# An antibody Fv against a YwqK family antitoxin

The target was a YwqK family antitoxin, or possibly one domain of it, from an uncultured Psychroserpens species. The site combined a surface of strands with the loops beside them, and the binder was an antibody Fv with a heavy chain (HC) and a light chain (LC).

Target: MQSTGSFKDGKIVGQWTWFFKTGEPRGIGGFNDNEQKHGLWKRYHANGQLWDEGQFENGKKKGTWKVYSDAGELLKTQTFK

Starting Fv: VH: QVQLVQSGAEVKKPGASVKVSCKASGYTLTRFDIHWVRQAPGQGLEYMGWINPKKGNTNYAQKFQGRVTMTRDTSISTVYMEVRRLRSDDTAVYYCATLDHLGNVWGQGTLVTVSS VL: DIVMTQSPSSLSASVGDRVTITCRASQNIYGYLHWYQHEPGKAPKLLIYAAEDLQGGVTSRFSGSGSGTDFTLTISTLQPEDFATYYCLQMFALPYTFGGGTKVDIK

Here is the predicted structure of the unmutated complex.
């Protein structure tokens, strides 16, 4: 299983988790009722380190996003309006 | 200036070992994992594995497991890659690199020639 | 290991041509695919990361597309300096793996 989450009326909704084949989380995040990315999202490097995290609002990045190296070091902070 | 500077070319006989150094300058070595990639003559790029310079943990592609060792010395901002029991098909240019798009830096390459 | 099948292995084209190079993964790698340019005697150079994002400092003549298993690098208007070998690299699963390369010769 590469992902787990919920459907409503055949549409992707709510919190979803995606996985590497090793079982480690690849990505975690939610969707609004229109199947757009919404809320806190995280993605991971293949080695298990956090890659980036931030907020989506109705499919668009919002607020502060942080990007990390494969060694776990904060590389970049970017703000979206 | 941010760079990775590798040790010079080496000529080795089959059965010997080679240890290539990779020194970071212009940035803190522990900021990225260091990856190793090689290219044999007339061949494509081949991924070998990585080392986390802070923790010292490693991951090797299965082909190299048991023959390759990666180490680091953070006091001199340097990682090392050693290939043991060299064969003629280990002749290649060996690169160290950081592979993140926010820090994509490659060493100049080190030619290792394995011949009798 | 994830096998990356790159095609063509070589091609010849004229300056000004549109060139398309493809890479196919043996399994879904989503968008964890990167494109490199490699000139003999130099270190590889990152062109496109995450399938479609142009690396800083790289000319916009290069573009990437695709997700899942099928990916494309496009050079919109081939220039003499684009003579090189191009590689895709998947970074979805360890060990990372390169495609076999596409050598682009300028006629």
């Amino acid at each position: 299983m590469q992902s787990t989450g919920s459907f409503k009326d055949g549409k992707i909704v709510g919190q979803w988790t995606w996985f590497f084949k090793t079982g480690e989380p690849r990505g975690i995040g939610g969707f609004n009722d229109n199947e757009q990315k919404h809320g806190l999202w995280k993605r991971y490097h293949a080695n298990g380190q956090l890659w980036d995290e931030g907020q989506f609002e109705n499919g668009k990045k919002k607020g502060t996003w942080k990007v990390y190296s494969d060694a776990g070091e904060l590389l970049k902070t970017q703000t979206f309006k | 200036q941010v760079q990775l500077v590798q040790s010079g070319a080496e000529v080795k006989k089959p059965g010997a070992s080679v240890k290539v150094s990779c020194k970071a300058s212009g940035y803190t070595l522990t900021r990225f994992d260091i990856h190793w990639v090689r290219q044999a003559p007339g061949q494509g790029l081949e991924y070998m594995g990585w080392i986390n310079p802070k923790k010292g943990n490693t991951n090797y592609a299965q082909k190299f497991q048991g023959r390759v060792t990666m180490t680091r010395d953070t006091s001199i901002s340097t990682v090392y890659m050693e290939v043991r029991r060299l064969r003629s098909d280990d002749t290649a240019v060996y690169y160290c690199a950081t592979l993140d798009h926010l820090g994509n830096v490659w060493g100049q390459g080190t030619l290792v020639t394995v011949s009798s | 290991d994830i096998v990356m099948t790159q095609s063509p292995s070589s091609l010849s084209a004229s300056v000004g041509d549109r060139v398309t190079i493809t890479c196919r993964a043996s399994q879904n790698i989503y968008g964890y695919l990167h494109w490199y340019q490699h000139e003999p005697g130099k270190a590889p150079k990152l062109l496109i990361y995450a399938a479609e994002d142009l690396q800083g400092g790289v000319t916009s003549r290069f573009s990437g597309s695709g997700s899942g298993t099928d990916f494309t690098l496009t050079i919109s208007t081939l220039q003499p300096e684009d003579f090189a070998t191009y590689y895709c690299l998947q970074m979805f699963a360890l060990p990372y793996t390169f495609g076999g390369g596409t050598k682009v010769d300028i006629k």

Every structure and outcome here was computed, and none was measured. Numbering runs sequentially along each chain, and residues without an HC or LC label belong to the target. Each design was compared with the parent sequence, the best up to that point.

## The CDR-H1 and CDR-L3 contacts

The first design combined HC F32Y/N52F/L102M with LC A93V. HC F32 had rested on S69 and L75, and HC L102 on L75 and K76, while HC N52 and LC A93 grazed A71 and A46, respectively. With these swaps, predicted binding appeared greatly diminished. No reliable pose emerged, so the cause could not be traced.

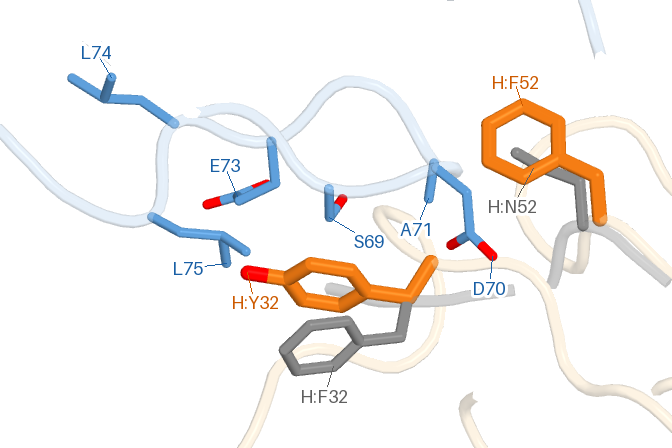
HC F32Y/N52F superposed on the parent's pose near S69, D70, A71 and E73 to L75, with old side chains gray, new ones orange and target residues blue. Dashes in these pictures mark polar contacts in a single prediction; the text goes by what most predictions agree on, which may be fewer bonds.

HC F32L came with LC Q27N/L94I/Y96F. Besides HC F32, these altered LC Q27, which brushed K21, LC L94, against A46 and N47, and LC Y96, against A46. The predicted outcome was a large loss. Conservative as the swaps looked, the Fv could not be placed with confidence.

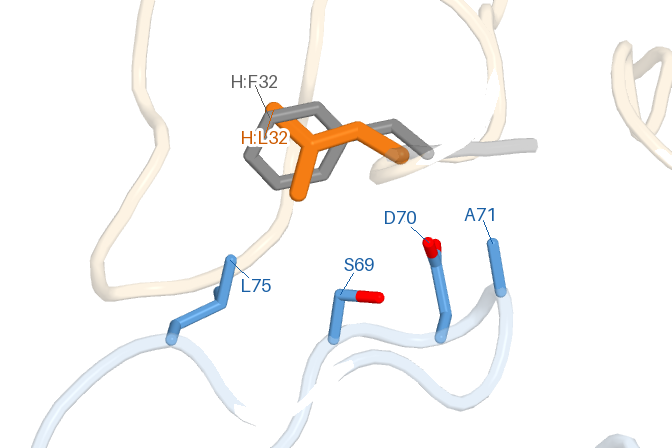
HC F32L beside S69, D70, A71 and L75.

## W51 and the L75 strand

LC Y32S removed a ring that lay against W51. By prediction, this Fv may well bind more avidly, and it became the parent sequence. The serine made no lasting contact, so the contacts did not explain the gain.

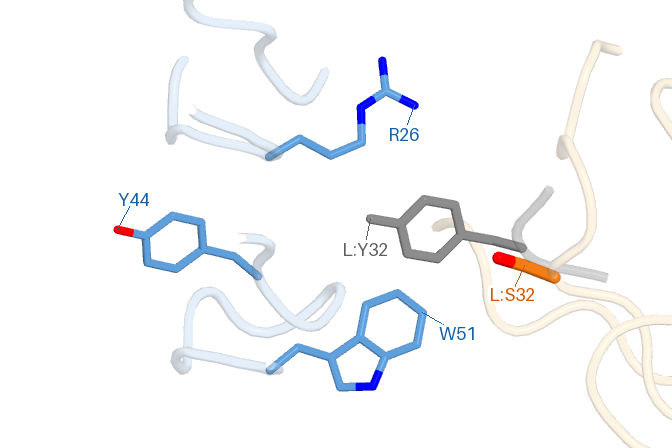
LC Y32S beside R26, Y44 and W51.

HC D100I with LC L94G replaced an aspartate skimming H45, Y68, S69 and L75, and the leucine on A46 and N47. The computed verdict was much worse binding. The pose was uncertain, though glycine would presumably have left the A46 loop uncovered.

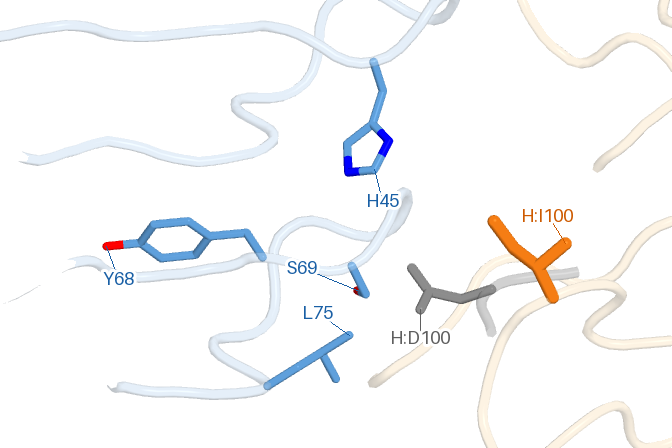
HC D100I superposed on the parent's pose near H45, Y68, S69 and L75.

HC L102V shortened the side chain lying on L75 and K76. The variant was expected to fall far short of the parent sequence. Valine kept only L75, suggesting that it lacked the reach for K76 in this background.

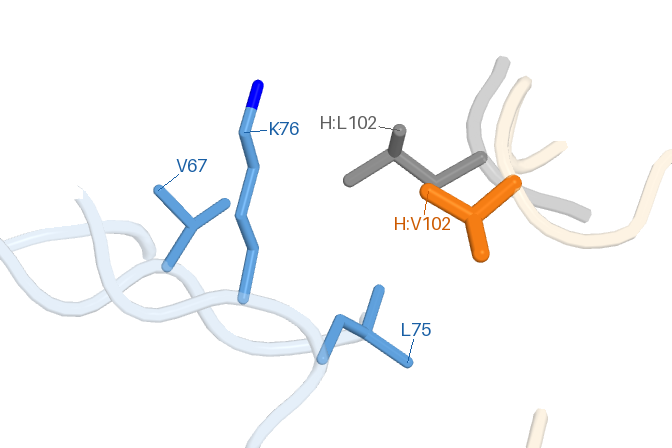
HC L102V beside V67, L75 and K76.

The next design joined HC R31Y/F32N/D100E to LC Y30F. HC R31 had made a backbone hydrogen bond to S69 and, like HC F32, leaned on L75; HC D100 lay loosely nearby, and LC Y30 grazed R26. Modelled binding appeared sharply diminished. Without a trustworthy pose, no single swap could be blamed.

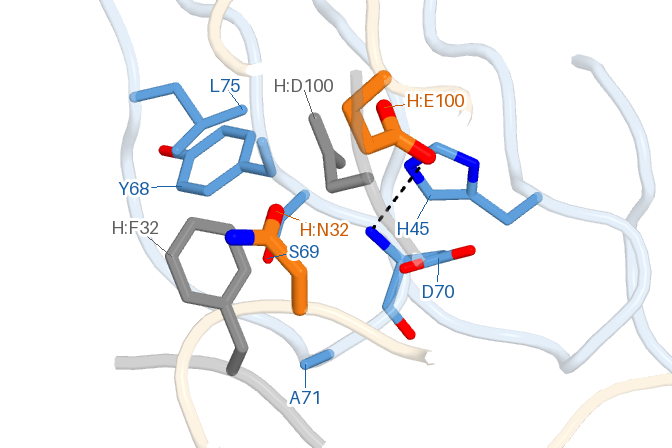
HC D100E/F32N beside H45, Y68, S69, D70, A71 and L75.

## Around N47 and D70

HC W50S took away an indole resting on N47. The predicted outcome was essentially no change, and the parent sequence stayed. The N47 contact disappeared, as did a hydrogen bond from LC Q27 to K21, so neither seemed essential.

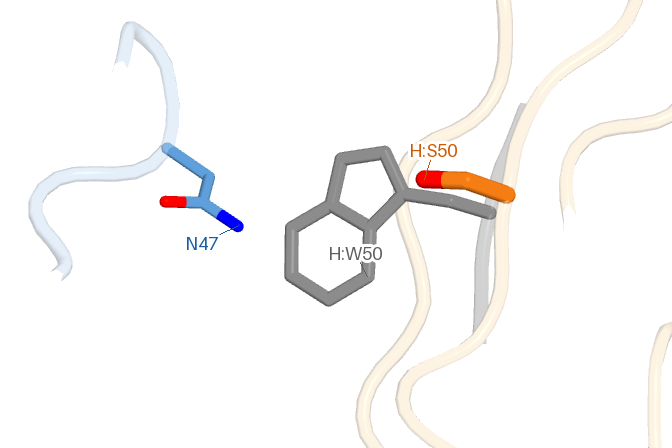
HC W50S beside N47.

HC D33N was paired with LC M91Q. The aspartate had hydrogen-bonded to N47 and, through its backbone, to D70, placing two negative charges close together; the methionine only brushed A46. The model suggested that this Fv may well bind more avidly, and both swaps were kept. HC N33 gave up the N47 bond but added one to the D70 backbone, HC N52 bonded to the A71 backbone, and LC Q91 still only brushed A46. Relief of charge repulsion was a plausible reason, although neither swap was tested alone.

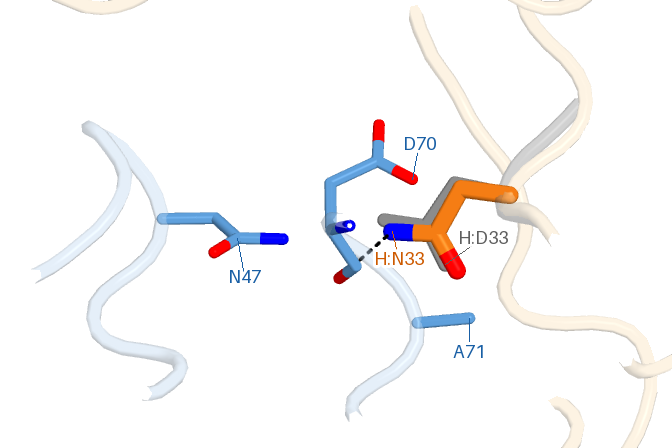
HC D33N beside N47, D70 and A71.

## The light-chain face

In LC Y30F/S32Y/A93E/L94Y, the first two positions had no stable contacts, the alanine grazed A46, and the leucine covered A46 and N47. The computed verdict was improved binding, making this the parent sequence.

LC F30 settled against Q2, S3 and W18. The restored LC Y32 lay against W18, R26 and W51, hydrogen-bonding to W18 and the backbones of R26 and Y44. LC E93 formed a salt bridge with K21, and LC Y94 took over the leucine's contacts. Meanwhile HC D100 engaged S69 and the D70 backbone, while HC W50, HC N52 and HC K54 lost contacts. The Fv seemed to have reseated, which might explain why a tyrosine once better removed now fitted, but the credit belonged to the set.

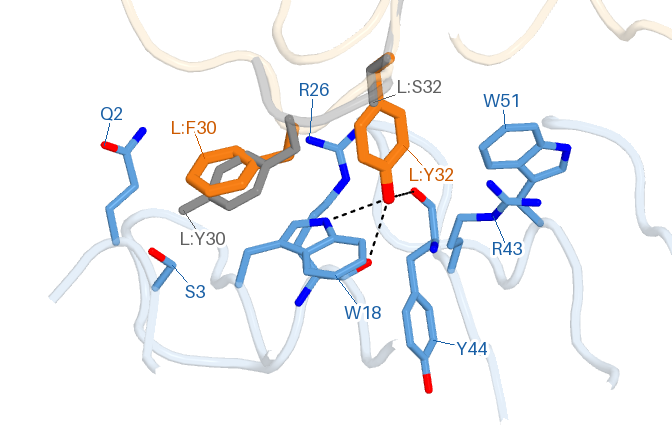
LC S32Y/Y30F, with the old binder superposed on the new pose, near Q2, S3, W18, R26, R43, Y44 and W51.

LC Y94F deleted the hydroxyl from the ring on A46 and N47. The variant was expected to fall short of the parent sequence. Phenylalanine held neither contact, so the hydroxyl perhaps helped seat the ring against this polar loop, although no hydrogen bond had been seen.

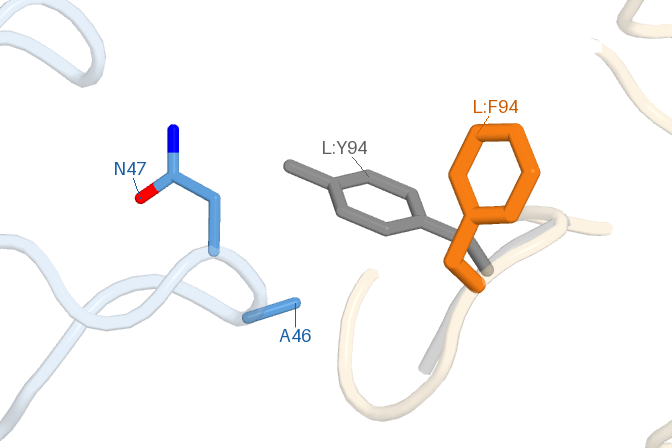
LC Y94F beside A46 and N47.

## The heavy chain from V67 to K76

HC R31I/N33R/L102Y came with LC E93Q. The old HC residues had touched S69 and E73, D70 and A71, and V67, L75 and K76, respectively, while LC E93 paired with K21. Predicted binding appeared greatly diminished. No dependable pose was found; crowding and the loss of the acidic partner for K21 were both possible causes.

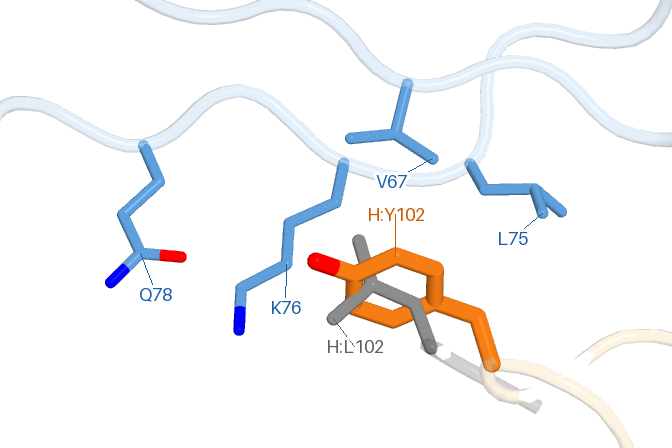
HC L102Y beside V67, L75, K76 and Q78.

HC F32Y/N33F/H101L with LC F30Y changed the HC residues on S69 and L75, on D70 and A71, and on W51 and V67, plus the LC ring on Q2, S3 and W18. The predicted outcome was a heavy loss. HC Y32 kept its contacts, but HC F33 lost a bond to the D70 backbone, HC L101 lost V67, and LC Y30 retained only W18. The K21 salt bridge also broke, and new contacts, including LC D53 with K61, apparently did not compensate.

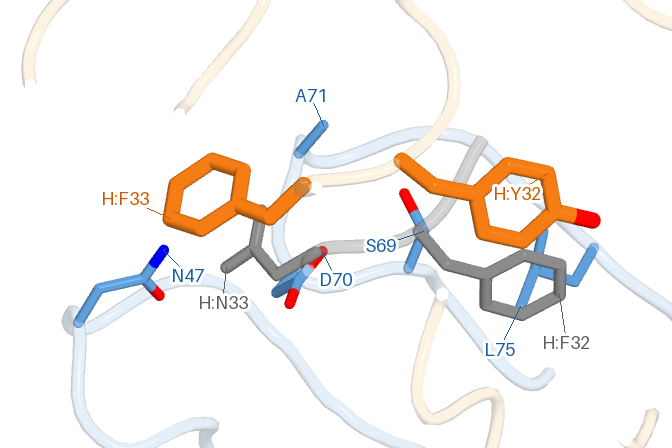
HC N33F/F32Y beside N47, S69, D70, A71 and L75.

HC F32H/D100G was combined with LC Y32F/E52L. HC F32 still lay on S69 and L75, HC D100 bonded to the D70 backbone, LC Y32 made its three hydrogen bonds, and LC E52 paired with K37. As modelled, this Fv may well bind far less avidly. HC H32 and LC F32 kept their packing, but those hydrogen bonds and the salt bridge vanished, suggesting that packing alone was insufficient.

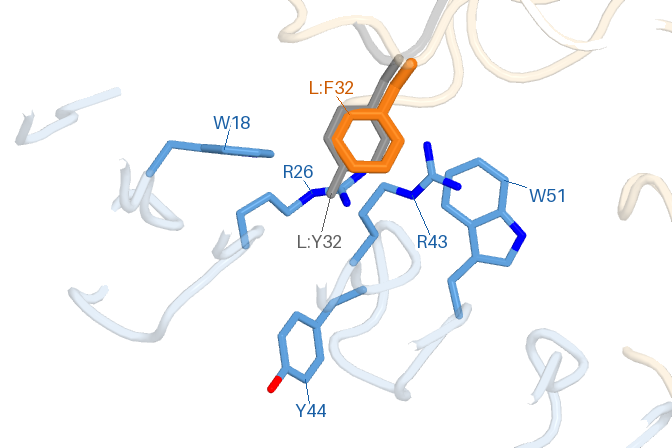
LC Y32F beside W18, R26, R43, Y44 and W51.

HC D100V replaced the aspartate that touched S69 and bonded to the D70 backbone despite their like charges. The computed verdict was steady binding, and the swap was not kept. Valine nestled against H45, S69 and D70, and HC H101 bonded to W51. Added packing and reduced repulsion may have offset the lost bond.

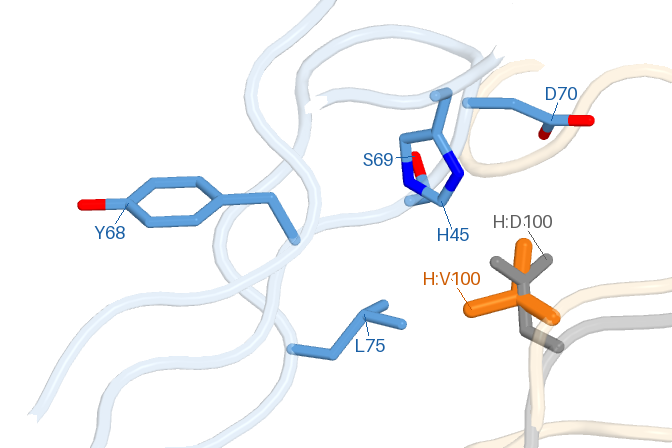
HC D100V beside H45, Y68, S69, D70 and L75.

HC F32P removed the aromatic ring from S69 and L75. The variant was expected to bind less well than the parent sequence. Proline only skimmed S69, D70 and A71, and HC L102 slipped off L75, although HC D100 reached it. Proline may have distorted the loop while offering nothing polar in return.

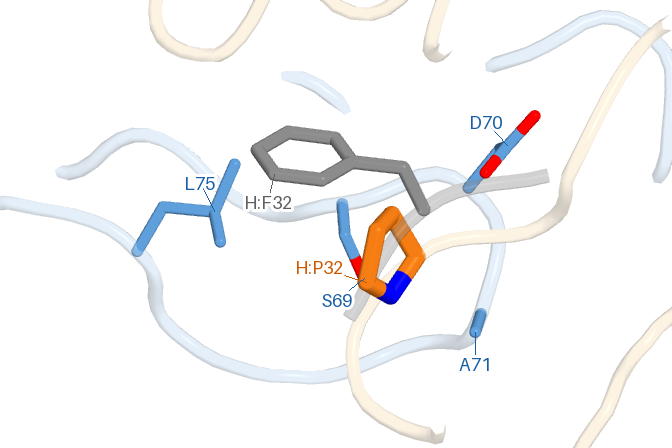
HC F32P beside S69, D70, A71 and L75.

HC F32S/N52A/L102V/G103L altered that same ring, an asparagine grazing A71, the leucine on V67, L75 and K76, and a glycine without stable contacts. Predicted binding appeared enhanced, and all four swaps were kept. HC S32 hydrogen-bonded to D70, HC A52 made no lasting contact, and HC V102 held all three of the leucine's partners. HC L103 and HC D100 now both touched L75. This extra cover, or the earlier reseating, might explain why valine was tolerated here after its loss alone.

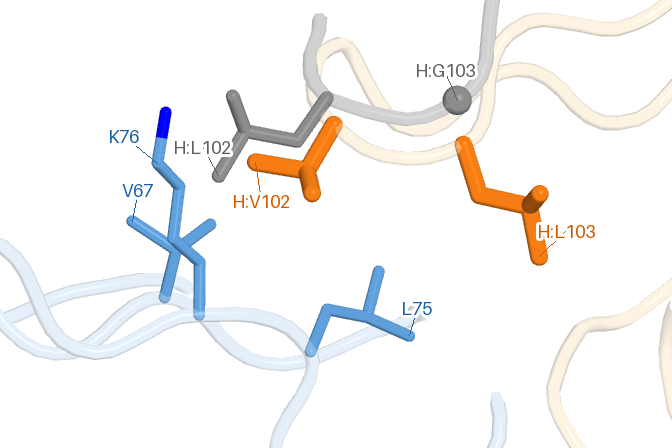
HC L102V/G103L beside V67, L75 and K76.

## What the target wants

That last design was the best overall, with a confidently modelled interface and far better predicted binding than the starting Fv.

Final Fv: VH: QVQLVQSGAEVKKPGASVKVSCKASGYTLTRSNIHWVRQAPGQGLEYMGWIAPKKGNTNYAQKFQGRVTMTRDTSISTVYMEVRRLRSDDTAVYYCATLDHVLNVWGQGTLVTVSS VL: DIVMTQSPSSLSASVGDRVTITCRASQNIFGYLHWYQHEPGKAPKLLIYAAEDLQGGVTSRFSGSGSGTDFTLTISTLQPEDFATYYCLQQFEYPYTFGGGTKVDIK

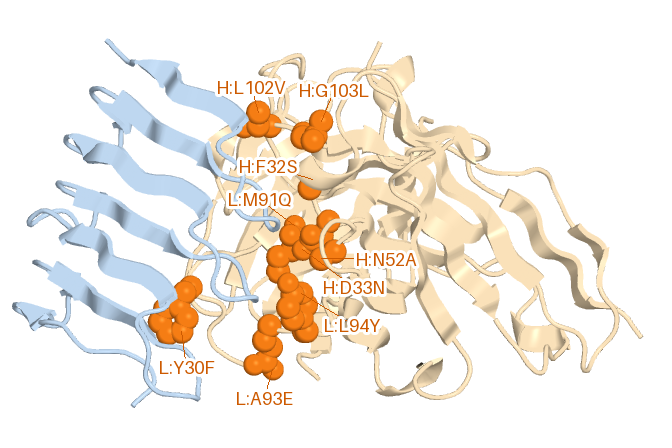
The final complex, with the target pale blue, the binder pale orange and side chains differing from the start as orange spheres.

The predictions favored neutral hydrogen-bonding partners around D70, at HC S32, N33 and H35, and aliphatic side chains over L75, at HC V102 and L103. On the LC, they favored phenylalanine at 30 against W18, tyrosine at 32 among W18, R26 and W51, tyrosine at 94 on A46 and N47, and glutamates at 52 and 93 for K37 and K21. HC 50 tolerated serine, and HC 100 valine.

They argued against proline at HC 32, phenylalanine at LC 94 and, less directly, an acidic or bulky residue at HC 33 or the loss of the LC Y32 hydroxyl. Most of these preferences came from combined swaps, and LC 32 and HC 102 showed how much a side chain's predicted value could depend on the rest of the interface.